The binder covers a broad, mostly helical surface of the flagellar secretion chaperone FliS, where hydrophobic patches lie among acidic side chains and short loops. It is a 78-residue minibinder that meets this surface mainly through helices 2, 3 and 4.

Target sequence: MNGQAQQAYLQMQVKTASPGELTLMLYNGCIRFMKQAQHCIETRDYAGKNQYIQKAQNIIEELLITLDPQYEISANLADLYRFMQSQLVEANIRLQVDSLQSCINLMTELKDTWAEAVKLARANAPVQEQA

Starting binder: MDKIIKGLSKKDSPAYRLAKKIIKLIKFIVKYIKEAIENGEMDEEAQELLDILVERPYLKLDKEELKRLVRKDLFGED

In silico complex, binder last:
Amino acid sequence: MNGQAQQAYLQMQVKTASPGELTLMLYNGCIRFMKQAQHCIETRDYAGKNQYIQKAQNIIEELLITLDPQYEISANLADLYRFMQSQLVEANIRLQVDSLQSCINLMTELKDTWAEAVKLARANAPVQEQA
Amino acid sequence: MDKIIKGLSKKDSPAYRLAKKIIKLIKFIVKYIKEAIENGEMDEEAQELLDILVERPYLKLDKEELKRLVRKDLFGED
Repeated sequence: MNGQAQQAYLQMQVKTASPGELTLMLYNGCIRFMKQAQHCIETRDYAGKNQYIQKAQNIIEELLITLDPQYEISANLADLYRFMQSQLVEANIRLQVDSLQSCINLMTELKDTWAEAVKLARANAPVQEQA
Repeated sequence: MDKIIKGLSKKDSPAYRLAKKIIKLIKFIVKYIKEAIENGEMDEEAQELLDILVERPYLKLDKEELKRLVRKDLFGED
């Protein structure tokens, strides 16, 4: 009974999303998991902290391994993702809220920048339905 | 002194500063595209950068594979 209707709605969003929108969903999900992990650290919920950091790490690993190395931006993104991975490891091991907050801030800046690009693409989109 | 010691923390490391520079680079690229669109001066370079960011090729995955990844990571699906 829980969330089947909401799950179906979210899957419909995935079905119709552009590649940029799908990337935004991953960024937003990662941010959400990191914020949940931060709260878990603050409330000493170490099992919850492990779960949410792992979910954030999974997203970043997927983003990293799917980069197309022929593009210069991929090397830059890889460096950024690797830094975030190292900070998530440190946050998990040392219970460092500052390391996790740094990841949250960086991913939020990246997400906001990506959202602007998606918005520009919608405003400048070729007439795809006509083609 | 305390500021110096705090400045040597991991969040102020050379790696963190590199991460911030990368984000600034991406922001610059997006601003360049935005200005090109607003000025009606969209050229091949600006269009290619926009396509890379929002349509396809910096990720090895096509759109359906990316959808699968989103479902897996965010919704727990295979």

Every structure and binding outcome here comes from prediction, and none has been measured. Each design mutates the working design, meaning the best one so far, and its mutations carry forward only where stated.

## Design 1

With P to Q at position 57, predicted affinity is retained, so the starting binder remains the working design. Both side chains rest against target Y71 from helix 3, and the glutamine finds no hydrogen-bond partner.

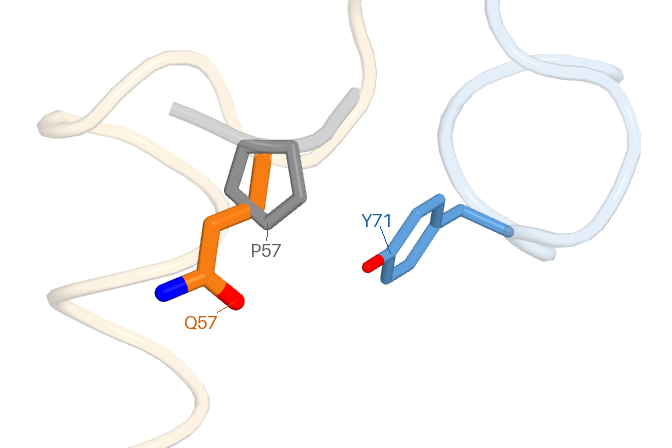
P to Q at position 57 beside target Y71, with the old side chain gray, the new one orange and target residues blue. Here and below, any dashes link polar atoms that lie close in one sampled model; some don't hold up in repeat predictions, and the text doesn't count them.

## Design 2

After V to L at position 54, R to A at 56, P to Q at 57 and L to Y at 66, predicted binding is better, and this becomes the working design.

Helix 3 now sits differently. Binder Q57 leaves target Y71 for a site lined by T23, L63, L67, Y81 and W114, hydrogen-bonding to T66, Y81 and the L63 backbone. Binder A56 takes over from its neighbor Y58 in pairing with the target D68 backbone. Binder L54 lies against target W114 and A117, and binder Y66 adds a hydrogen bond to target T23. Since the glutamine alone made no difference, its new fit probably depends on the accompanying mutations.

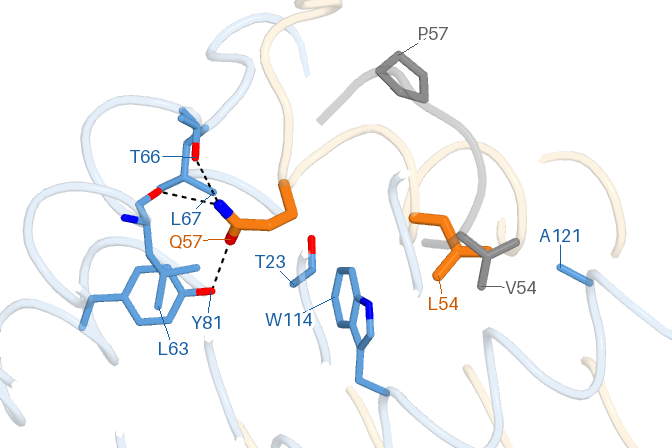
P to Q at position 57 and V to L at 54, with the old binder overlaid on the new pose, among target T23, L63, T66, L67, Y81, W114 and A121.

## Design 3

The variant with I to E at position 23, K to E at 27, K to S at 34 and E to R at 55 binds far less favorably in the model. No reliable pose emerges, so only the old contacts offer clues. Binder K27 and K34 form salt bridges with target E109 and E116, and binder I23 touches target L80. Removing those lysines and placing acids near target E109 plausibly turns attraction into repulsion.

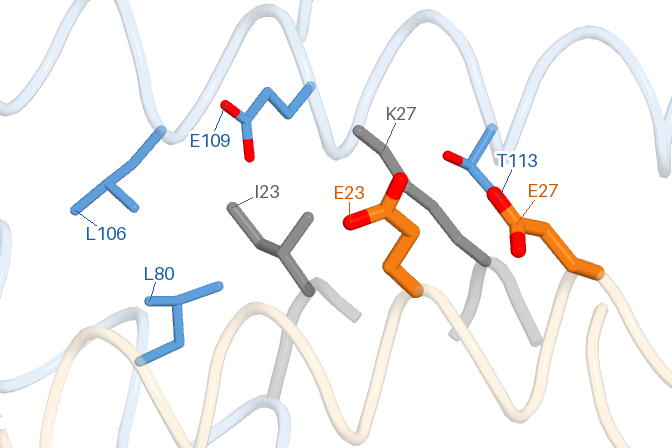
I to E at position 23 and K to E at 27, with target L80, L106, E109 and T113.

## Design 4

Together, A to L at position 15, I to L at 22, I to V at 29 and F to G at 75 are predicted to be strongly detrimental. Both leucines keep their predecessors' partners, and position 29 hardly reaches the target. Glycine, however, replaces a ring lying on target Q7, L10 and Q11 with only a backbone hydrogen bond to Q7. That loss is a likely cause, though it is not isolated.

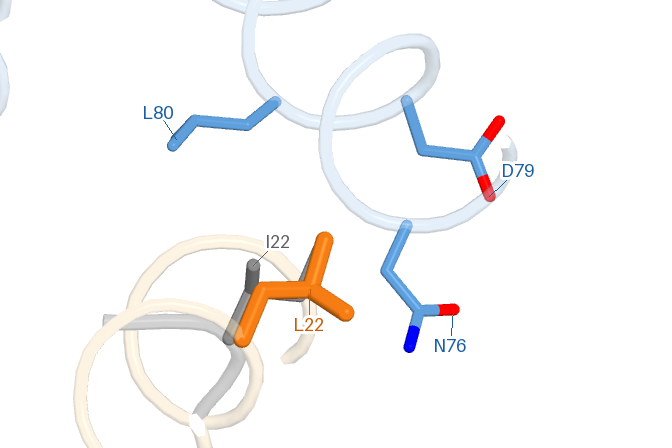
I to L at position 22, with target N76, D79 and L80.

## Design 5

With I to L at position 29, predicted binding stays put. The isoleucine only grazes target I73 and the leucine makes no lasting contact, suggesting that this position contributes little directly.

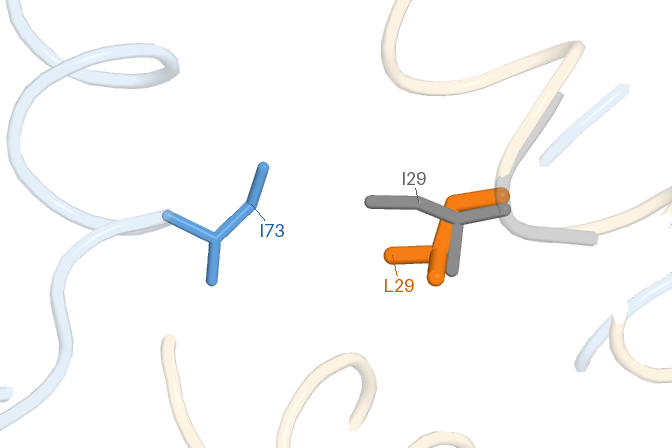
I to L at position 29, with target I73.

## Design 6

For I to E at position 37, predicted affinity improves, and the mutation joins the working design. This helix 2 side chain shifts from target N124 to L120, while binder K27 and L61 gain packing against target E109 and T66, respectively. The glutamate forms no salt bridge with the target, and the contacts do not clearly explain the gain.

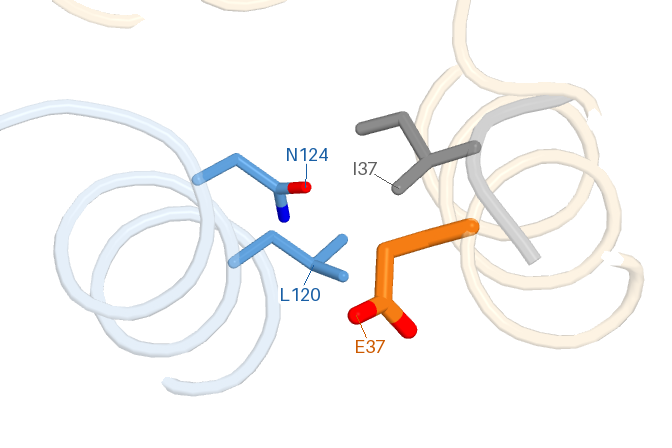
I to E at position 37, with target L120 and N124.

## Design 7

Predicted binding after E to Y at position 37, Q to N at 57 and K to W at 67 is worse than the working design's. The shorter asparagine still hydrogen-bonds to target Y81 and adds Y27, but loses T66 and L63. The tryptophan gives up a hydrogen bond to the target K15 backbone. Both aromatic rings find new packing, apparently too little to compensate.

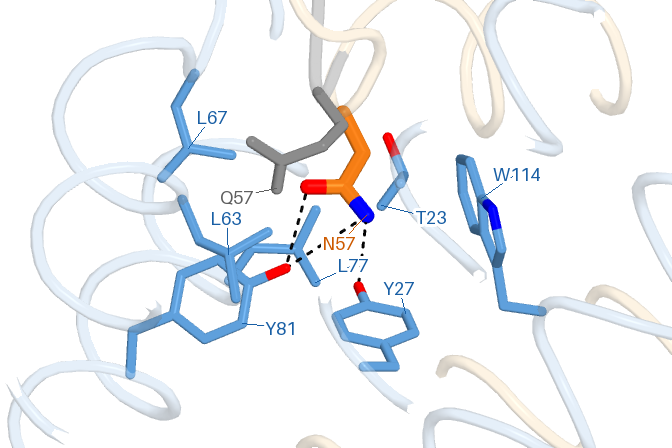
Q to N at position 57, with target T23, Y27, L63, L67, L77, Y81 and W114.

## Design 8

In the modelled complex, the variant with K to E at position 67, K to R at 72 and D to L at 73 binds about as favorably as the working design. The leucine removes a negative charge beside target E62, which the arginine only brushes. The glutamate loses the hydrogen bond to the target K15 backbone, so a gain and a loss may cancel.

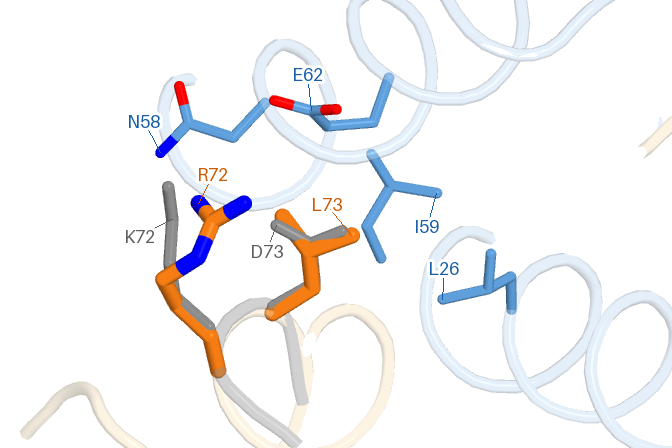
D to L at position 73 and K to R at 72, with target L26, N58, I59 and E62.

## Design 9

The computed verdict on V to F at position 30, L to E at 54 and L to V at 74 is strongly detrimental. Position 54 trades hydrophobic packing on target W114 and A117 for a charge that scarcely engages them. Binder I33 and K34 also lose their packing on target L120, perhaps because the bulky phenylalanine displaces helix 2. Position 74 moves from target M25 to L26.

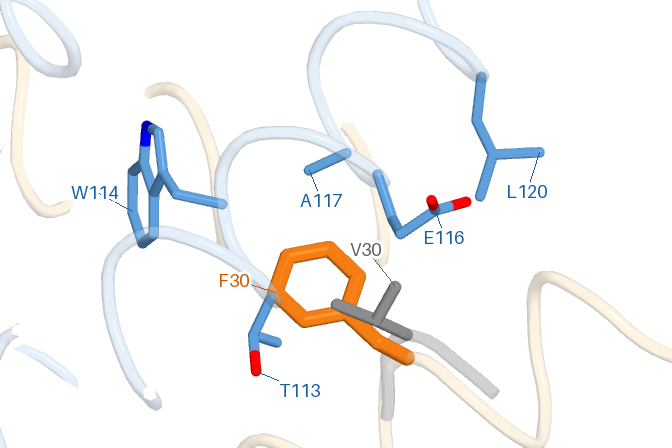
V to F at position 30, with target T113, W114, E116, A117 and L120.

## Design 10

With K to L at position 10, A to Y at 19 and Q to T at 57, predicted binding goes down sharply. Threonine keeps contact with target W114 but none of the glutamine's hydrogen bonds. The tyrosine spreads onto target D79 and L80, which binder I22 loses, suggesting crowding. Position 10 shifts from target Q87 and S99 to S102.

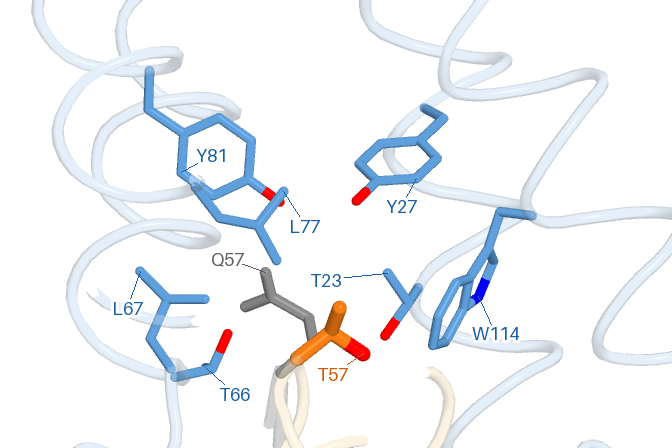
Q to T at position 57, with target T23, Y27, T66, L67, L77, Y81 and W114.

## Design 11

For I to H at position 22, M to N at 42, Q to V at 57 and K to S at 67, predicted affinity is greatly diminished. Valine cannot supply the side-chain hydrogen bonds to target T66 and Y81. Packing also thins: position 22 loses target D79 and L80, position 42 loses target N124, and position 67 loses target L22. Any of these could contribute.

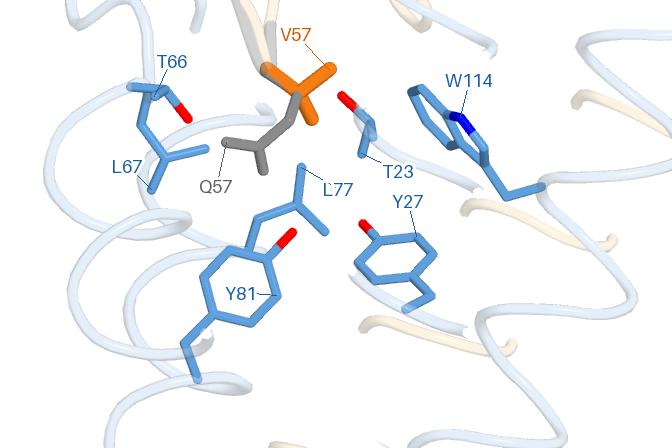
Q to V at position 57, with target T23, Y27, T66, L67, L77, Y81 and W114.

## Design 12

After I to M at position 23, L to H at 50, R to M at 71 and D to Q at 73, binding is expected to be worse. Position 23 loses target L80, and position 50 brings a polar ring to target A117, L120 and A121. Poorer hydrophobic matching may outweigh the contacts that positions 71 and 73 add with target Q11 and N58.

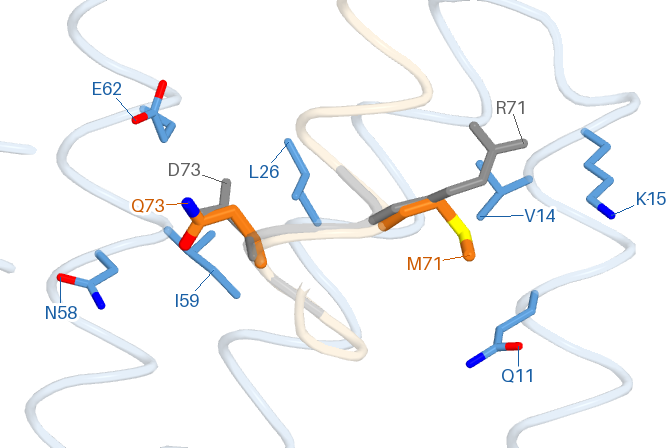
D to Q at position 73 and R to M at 71, with target Q11, V14, K15, L26, N58, I59 and E62.

## Design 13

The variant with A to E at position 19, L to K at 59, L to M at 69 and R to Y at 71 binds less favorably in the model. The glutamate hydrogen-bonds to the target L80 backbone but sits among nonpolar L80, F83 and L106, probably a costly place for a charge. Position 59 loses its backbone pairing with target T66, while positions 69 and 71 keep their partners.

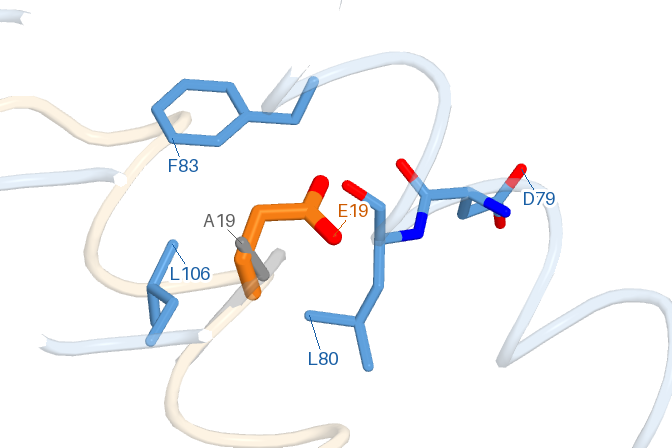
A to E at position 19, with target D79, L80, F83 and L106.

## Design 14

Together, K to G at position 10, I to V at 22 and K to H at 63 are predicted to be inconsequential. Glycine gives up target Q87 and S99, and valine loses target D79 while keeping N76 and L80. The histidine may compensate by settling against target S18 and P19 and hydrogen-bonding to the A17 backbone.

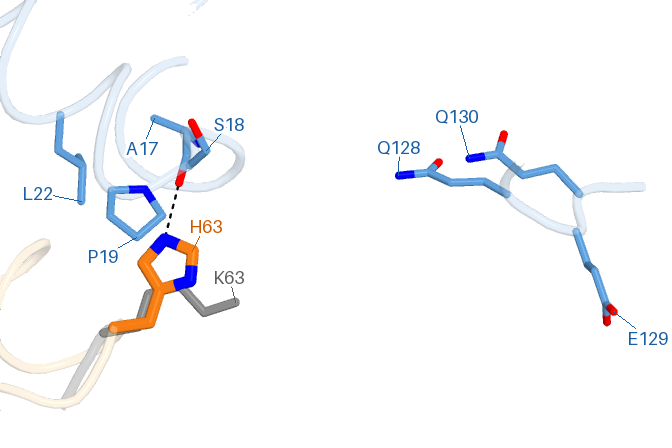
K to H at position 63, with target residues including A17, S18, P19 and L22.

## Design 15

With A to L at position 19, I to V at 22 and L to M at 59, computed binding falls steeply. The methionine preserves backbone pairing with target T66, and the valine is tolerated in design 14, so suspicion falls on position 19. Like the earlier tyrosine, leucine extends onto target D79 and L80, and position 22 retains only target N76.

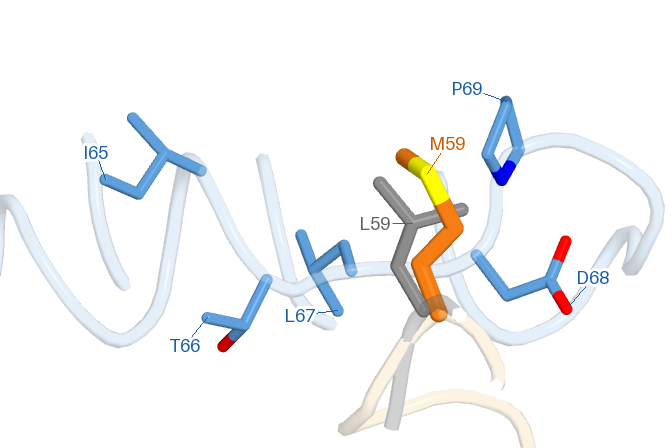
L to M at position 59, with target I65, T66, L67, D68 and P69.

## Design 16

For L to N at position 18, E to M at 55, Y to V at 66 and L to H at 69, predicted affinity is diminished. Valine keeps target L22 but loses P19, L26 and the hydrogen bond to T23. Methionine loses the hydrogen bond to target Y71, and asparagine a faint contact with target D79. The histidine's new bond to target E62 seems not to cover these losses.

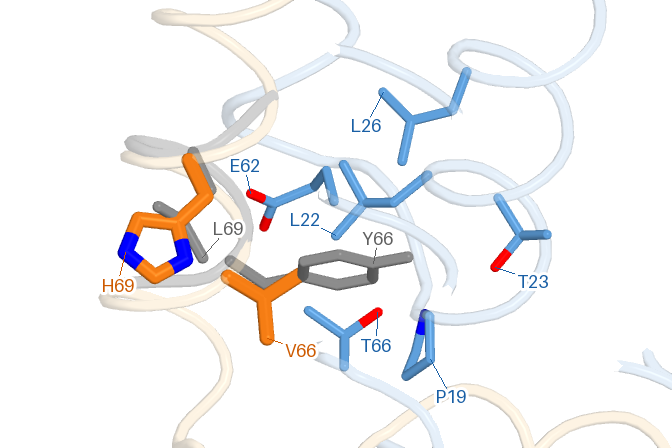
Y to V at position 66 and L to H at 69, with target P19, L22, T23, L26, E62 and T66.

## Design 17

Predicted binding after I to H at position 23 is worse. Histidine hydrogen-bonds to target T113 and the E109 backbone but leaves L80, and binder K27 loses its salt bridge to target E109. The new polar contacts appear to be worth less than the packing and charge pairing they displace.

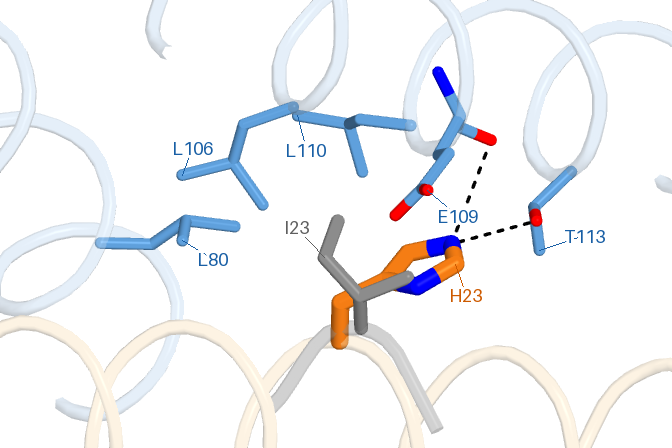
I to H at position 23, with target L80, L106, E109, L110 and T113.

## Design 18

In the modelled complex, the variant with K to R at position 20, L to G at 59 and D to L at 73 binds more favorably and becomes the working design. Arginine keeps the salt bridge to target E109 and adds packing on L106. Leucine removes the like charge near target E62 and offers a nonpolar partner to L26 and I59. Glycine loses backbone pairing with target T66, apparently an affordable cost. The same leucine appears in design 8 without a net gain, and no single mutation can be credited.

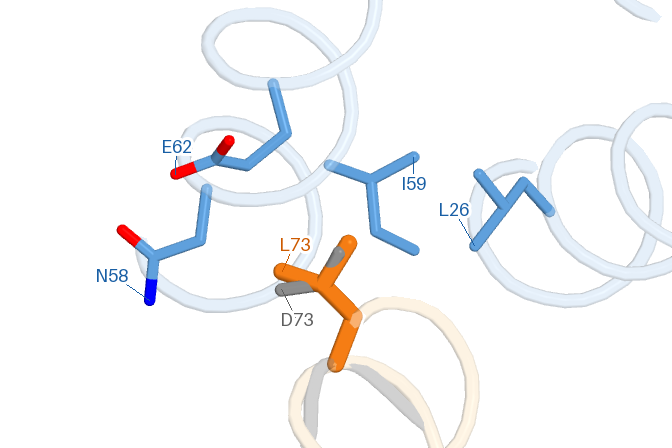
D to L at position 73, with target L26, N58, I59 and E62.

## The final design

Design 18 is the best overall, combining its own mutations with those of designs 2 and 6. It is predicted to bind far better than the starting binder, with a confidently modelled interface.

Final binder: MDKIIKGLSKKDSPAYRLARKIIKLIKFIVKYIKEAEENGEMDEEAQELLDILLEAQYGKLDKEEYKRLVRKLLFGED

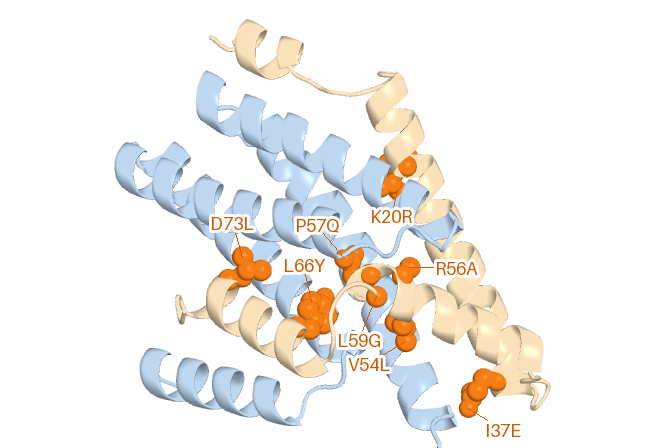
The final complex, with the target pale blue, the binder pale orange and side chains that differ from the start as orange spheres.

## What FliS wants from a binder

On helix 2, the predictions favor a small residue at position 19 against target F83, isoleucine at 23 against target L80 and L110, and positive charges at 20, 27 and 34 facing target E109 and E116. Glutamate is preferred to isoleucine at position 37.

On helix 3, they favor leucines at positions 50 and 54 against the target's hydrophobic stretch from W114 to A121. Position 57 suits glutamine, provided the pose lets it hydrogen-bond to target T66 and Y81. On helix 4, they favor tyrosine at position 66 beside target T23, leucine at 73 near target L26 and I59, and phenylalanine at 75 against target L10.

They disfavor bulk or charge at position 19, polar residues at 23 or 54, shorter side chains at 57, loss of the rings at 66 or 75, and acids facing the target's glutamates. Most of these preferences are inferred from combined mutations, with the most direct evidence at positions 23 and 37.